Designing a minibinder against a protein-arginine kinase

The target is the phosphagen kinase C-terminal domain of protein-arginine kinase from Pelotomaculum thermopropionicum.

Target sequence: IIISSRVRVARNLAGIPFPHLLNKENSEKVIHAVRLAISNKEASELLGGLELSSLGELSPLERQILVDKHLISPDLLNDFQRKAVVLREDEVVSIMVNEEDHLRIQCILPGLQLKEAWDVVNRVDDGLEKTLDYAFSEKVGYLTSCPTNVGTGMRASVMIHLPGLKLAKQLAGVLNAINKLGLTVRGLYGEGTEALGDLFQISNQITLGQSEEEIINNLISIARQILAQEQAA

Starting binder sequence: QKDKYNWAGYSEEEKEELRELVAFLKRKGAYDLAEAIENRSYDDPVEFLERLADYLLELRKERQ

Every structure and outcome described here is a computational prediction, not a measurement.

Round 1. What happens when D43N and D44Q replace neighbouring acids in a loop of the starting binder with neutral amides? Result: a slight predicted gain, and this design becomes the template for further mutations. Neither aspartate has a lasting contact with the target. Asn43 rests against target Pro17 and Leu21 and hydrogen-bonds to the backbone of Phe18, while Gln44 touches target Phe18 and bonds to the backbone of Leu13 and Ile16. Amides can donate hydrogen bonds, which plausibly suits this exposed backbone, though neither mutation can be credited alone.

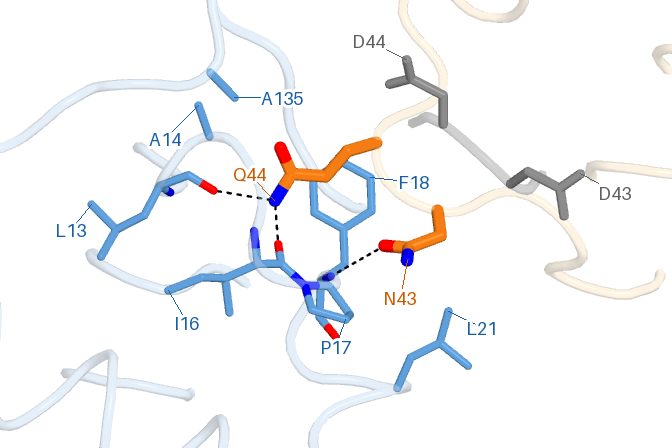
D43N and D44Q near target Leu13, Ile16, Pro17, Phe18 and Leu21, with the old binder overlaid on the new pose, old side chains gray, new ones orange and target residues blue. Here and below, any dashes link polar atoms that lie close in one sampled model; a bond that most other predictions lack is treated as absent in the text.

Round 2. How does L49F, which puts an aromatic ring in the binder's third helix, fare? Result: the modelled interface improves, and the mutation joins the template. Leu49 touches target Leu143 and Val150; Phe49 keeps these and also reaches Phe18 and Pro147. The broad, flat ring seems to fit this hydrophobic patch well.

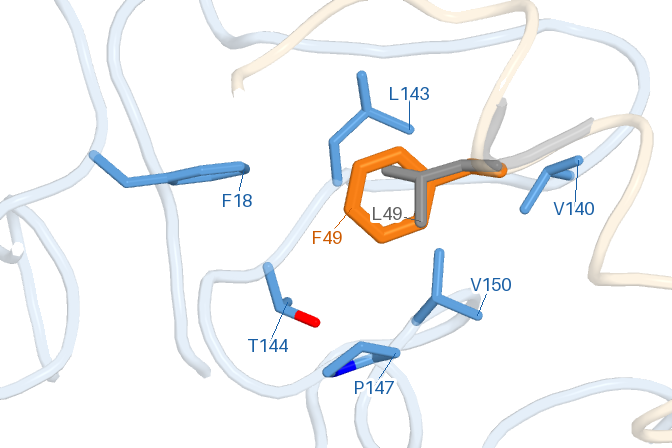
L49F among target Phe18, Leu143, Pro147 and Val150.

Round 3. What follows from pairing F49N with A53V, one helical turn away? Result: a predicted loss, so the template stands. Asn49 retains only Leu143 of the target patch, while Val53 adds target Val150 and Leu208 to the alanine's contact with Val140. A small polar group probably covers the patch poorly, but the valine may also contribute to the loss.

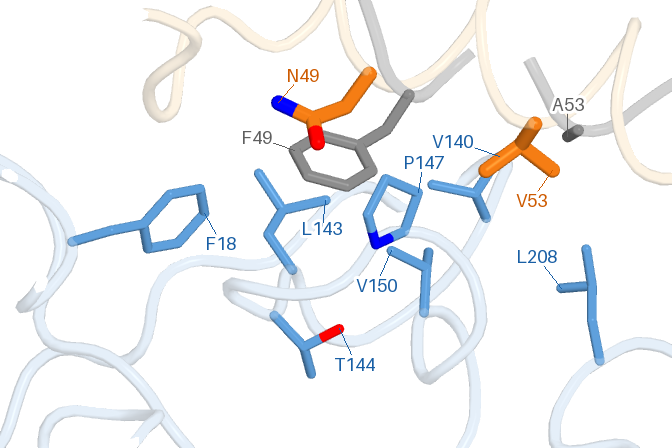
F49N and A53V with target Phe18, Val140, Leu143, Val150 and Leu208.

Round 4. What about F49M with L52V, both hydrophobic exchanges in the third helix? Result: the predicted effect is about neutral, and neither is kept. Met49 holds target Leu143, Pro147 and Val150 but misses Phe18, and Val52 touches target Pro147 as the leucine does. Flexible methionine may adapt to the patch well enough to stand in for the ring, at least in this pairing.

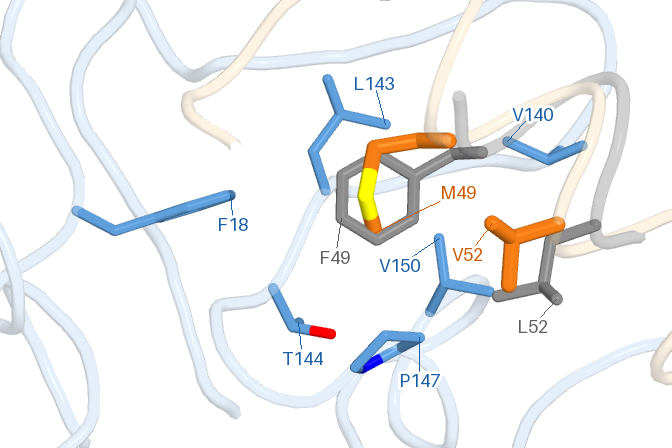
F49M and L52V beside target Phe18, Leu143, Pro147 and Val150.

Round 5. What does Y10F do by removing a hydroxyl from the loop before the binder's first helix? Result: the modelled interface holds roughly level, and the template stays. Phe10 gives up the tyrosine's hydrogen bonding to target Ser145 but still lies against Glu100, Ser145 and Cys146. Binder Arg40 gains hydrogen bonds to target His20 and Ser145, which may compensate.

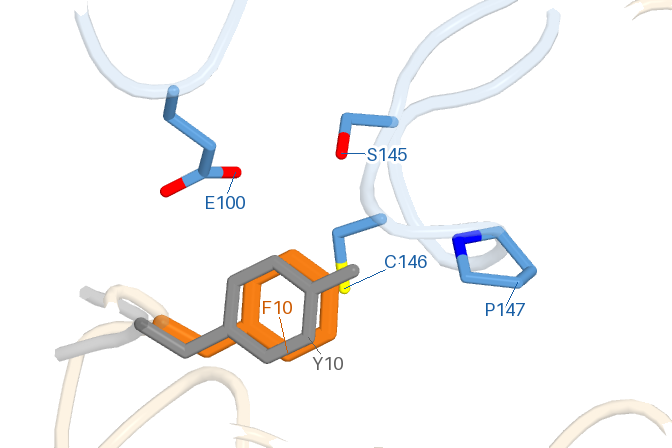
Y10F next to target Glu100, Ser145 and Cys146.

Round 6. How does the binder's first helix take the aromatic mutation L18F? Result: it underperforms in silico and is dropped. Leu18 sits against target Cys146 and Pro147, whereas Phe18 meets only Pro147. Binder Tyr10 also loses its contact with target Glu100 and its hydrogen bonding to Ser145, suggesting that the bulkier side chain disturbs how this region seats.

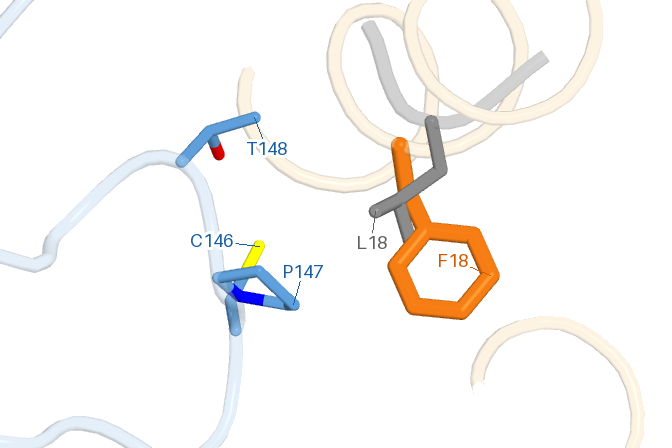
L18F facing target Cys146, Pro147 and Thr148.

Round 7. What comes of V46I, which adds a carbon to a side chain in the third helix? Result: no clear predicted gain or loss, and the template keeps valine. Val46 rests on target Ser137, while Ile46 only grazes Phe136, Ser137 and Leu143. The extra carbon appears to find no snug place.

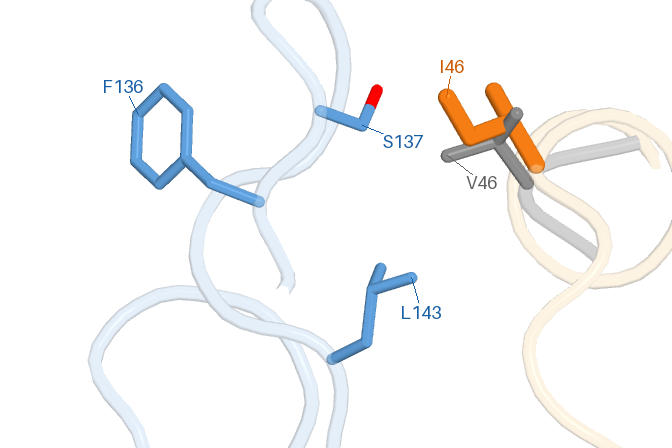
V46I near target Phe136, Ser137 and Leu143.

Round 8. Where does F49V, exchanging the ring for a short branched side chain, leave the design? Result: the modelled interface deteriorates slightly, so Phe49 remains. Val49 touches target Leu143 and Val150 but falls short of Phe18 and Pro147. Keeping a nonpolar hold on part of the patch may limit the cost.

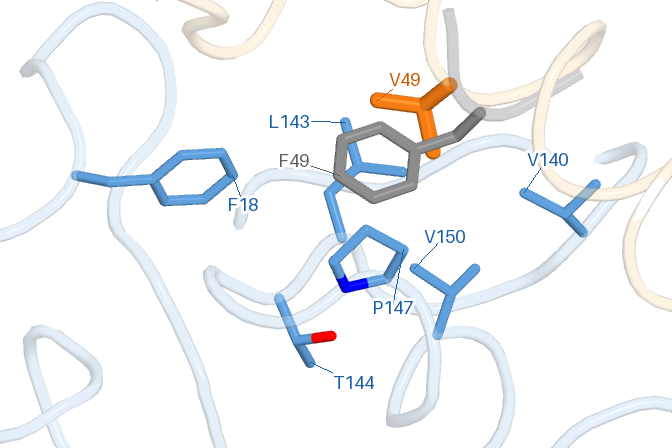
F49V with target Phe18, Leu143, Pro147 and Val150.

Round 9. What if E50W swaps an acid in the third helix for a large aromatic group? Result: it performs about like the template in silico and is not adopted. Trp50 preserves the glutamate's hydrogen bond to target Ser137 and its contact with Lys139, but loses Val140. The added bulk finds no new partner, which may be why it brings no benefit.

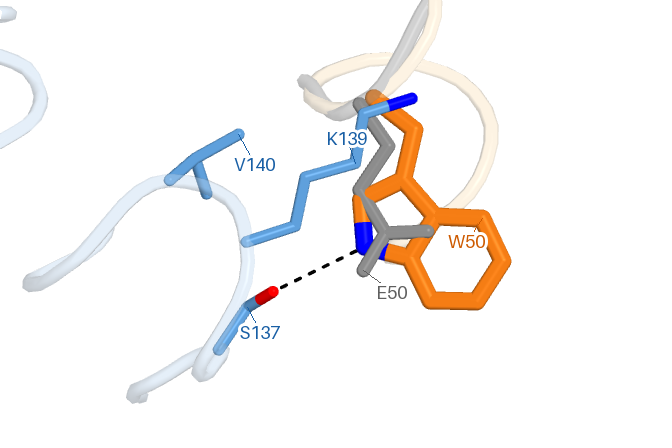
E50W beside target Ser137, Lys139 and Val140.

Round 10. What is the effect of N43D and F49L, which both restore starting residues? Result: a large predicted loss, and the template is unchanged. Asp43 lets go of target Pro17, Leu21 and the Phe18 backbone. Leu49 touches the same target residues as the ring, though perhaps with a different fit. The loop shows the more visible change, but this pair cannot tell us which mutation is responsible.

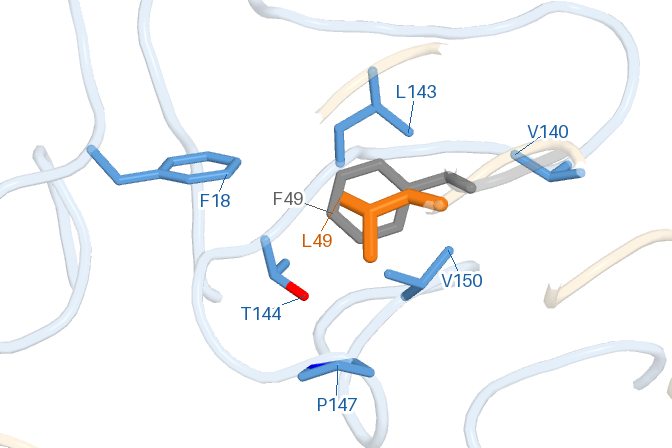
F49L among target Phe18, Leu143, Pro147 and Val150.

Round 11. And if N43D comes with F49Q instead? Result: the predicted effect is negative, and both are discarded. This time Asp43 keeps the asparagine's contacts with target Pro17, Phe18 and Leu21, so an acid here need not detach the loop. Gln49 retains only target Leu143. As in round 3, a polar side chain covers little of the hydrophobic patch, though its effect is again not isolated.

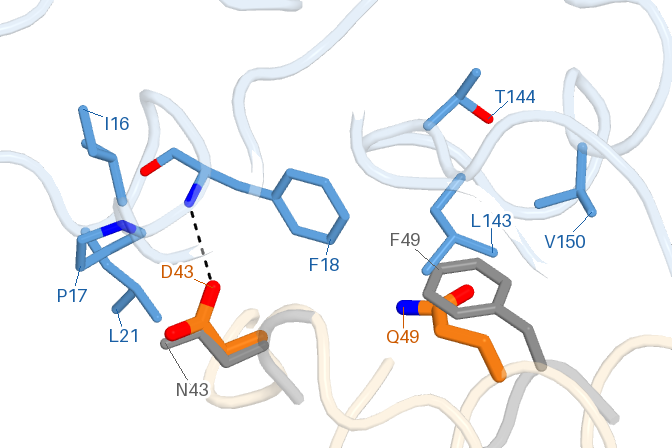
F49Q and N43D near target Pro17, Phe18, Leu21, Leu143 and Val150.

Round 12. How does R60F, replacing a positive charge with a ring late in the third helix, compare? Result: it outperforms the template in silico and takes its place. Arg60 lies against target Ile206 and Gln210, while Phe60 touches only Ile206. An uncharged residue may be a better neighbour for that isoleucine, but the contacts alone do not explain the gain.

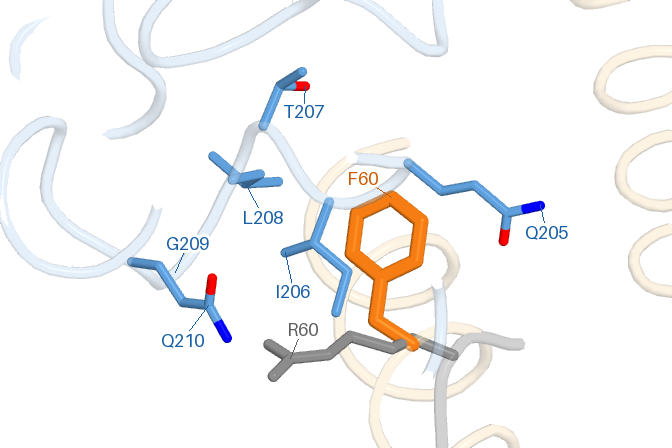
R60F alongside target Ile206, Leu208 and Gln210.

Round 13. What does F49L do on its own in this template? Result: the modelled interface deteriorates sharply, and Phe49 is retained. Leu49 keeps target Leu143 and Val150 and picks up Pro147, but both it and binder Tyr42 lose target Phe18. That cannot be the whole explanation, since methionine and valine also miss target Phe18 at little or no cost. Side-chain shape may matter more than hydrophobicity alone, and leucine could account for much of the loss in round 10.

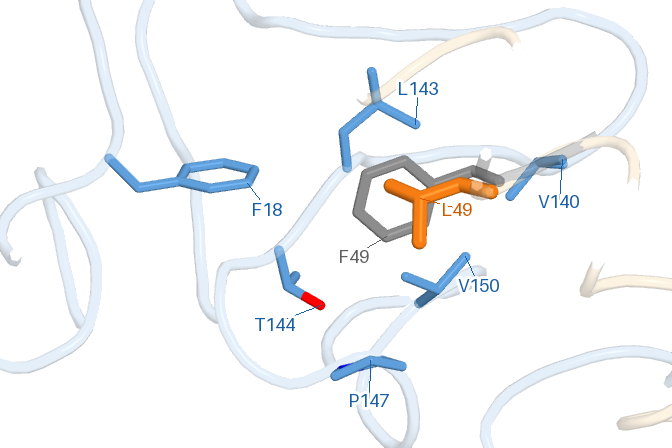
F49L with target Phe18, Val140, Leu143, Pro147 and Val150.

Round 14. What happens when E16Y trades an acid for a tyrosine in the binder's first helix? Result: the predicted effect is slightly negative, so the glutamate stays. Glu16 forms a salt bridge with target Arg186, whereas Tyr16 finds no consistent partner. Losing the charge pair is a likely reason.

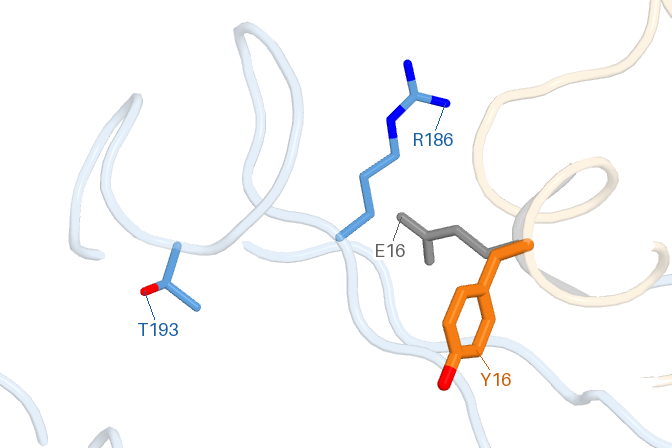
E16Y near target Arg186 and Thr193.

Round 15. How do Y10F and F60N, toward opposite ends of the binder chain, fare together? Result: a predicted gain, and both enter the template. Phe10 lies against target Glu100, Ser145 and Cys146, without the tyrosine's hydrogen bond to the Ser145 backbone. Asn60 keeps the ring's contact with target Ile206 and adds a hydrogen bond to the backbone of Leu208. The neutral outcome of Y10F in round 5 points toward Asn60 as the contributor, but that template differs and F60N is never tested alone.

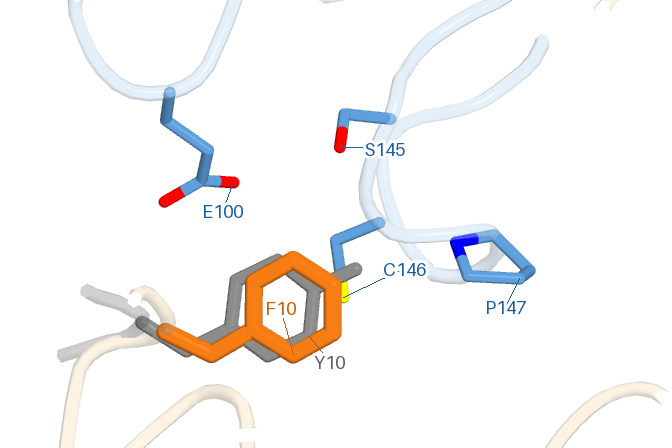
Y10F against target Glu100, Ser145, Cys146 and Pro147.

The design from round 15 is the best overall. It carries Y10F, D43N, D44Q, L49F and R60N, shows a large predicted gain over the start, and has a confidently modelled interface.

Final binder sequence: QKDKYNWAGFSEEEKEELRELVAFLKRKGAYDLAEAIENRSYNQPVEFFERLADYLLELNKERQ

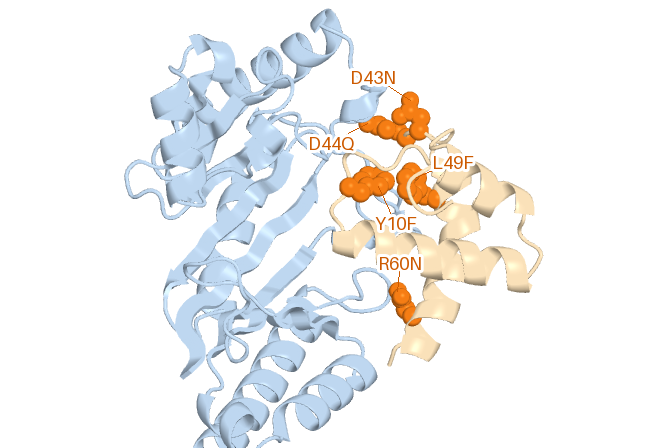
The whole final complex, with the target pale blue, the binder pale orange and side chains that differ from the start as orange spheres.

The predictions favor a binder that combines a well-fitted hydrophobic contact with hydrogen bonds to the backbone of the target's loops. At binder position 49 they prefer phenylalanine, set against target Phe18, Val140, Leu143 and Val150, with methionine a possible substitute. They favor the amide pair Asn43 and Gln44 along the target stretch from Leu13 to Leu21, and an uncharged residue at 60 beside target Ile206, where asparagine also reaches the Leu208 backbone. Binder position 10 accepts either tyrosine or phenylalanine, and leucine suits position 18 against target Cys146 and Pro147. In the final model, binder Glu13, Glu17 and Asp54 form salt bridges with target Arg186, Arg155 and Lys139 respectively, though no mutation tests them.

The predictions weigh most heavily against leucine at binder position 49, plainly against phenylalanine at 18, and mildly against valine at 49 or tyrosine at 16. Designs with a polar amide at 49 or aspartate restored at 43 also underperform in silico, always as part of paired mutations. Extra bulk at 46 or 50 brings no predicted benefit, so the fit of a side chain appears to count for more than its size.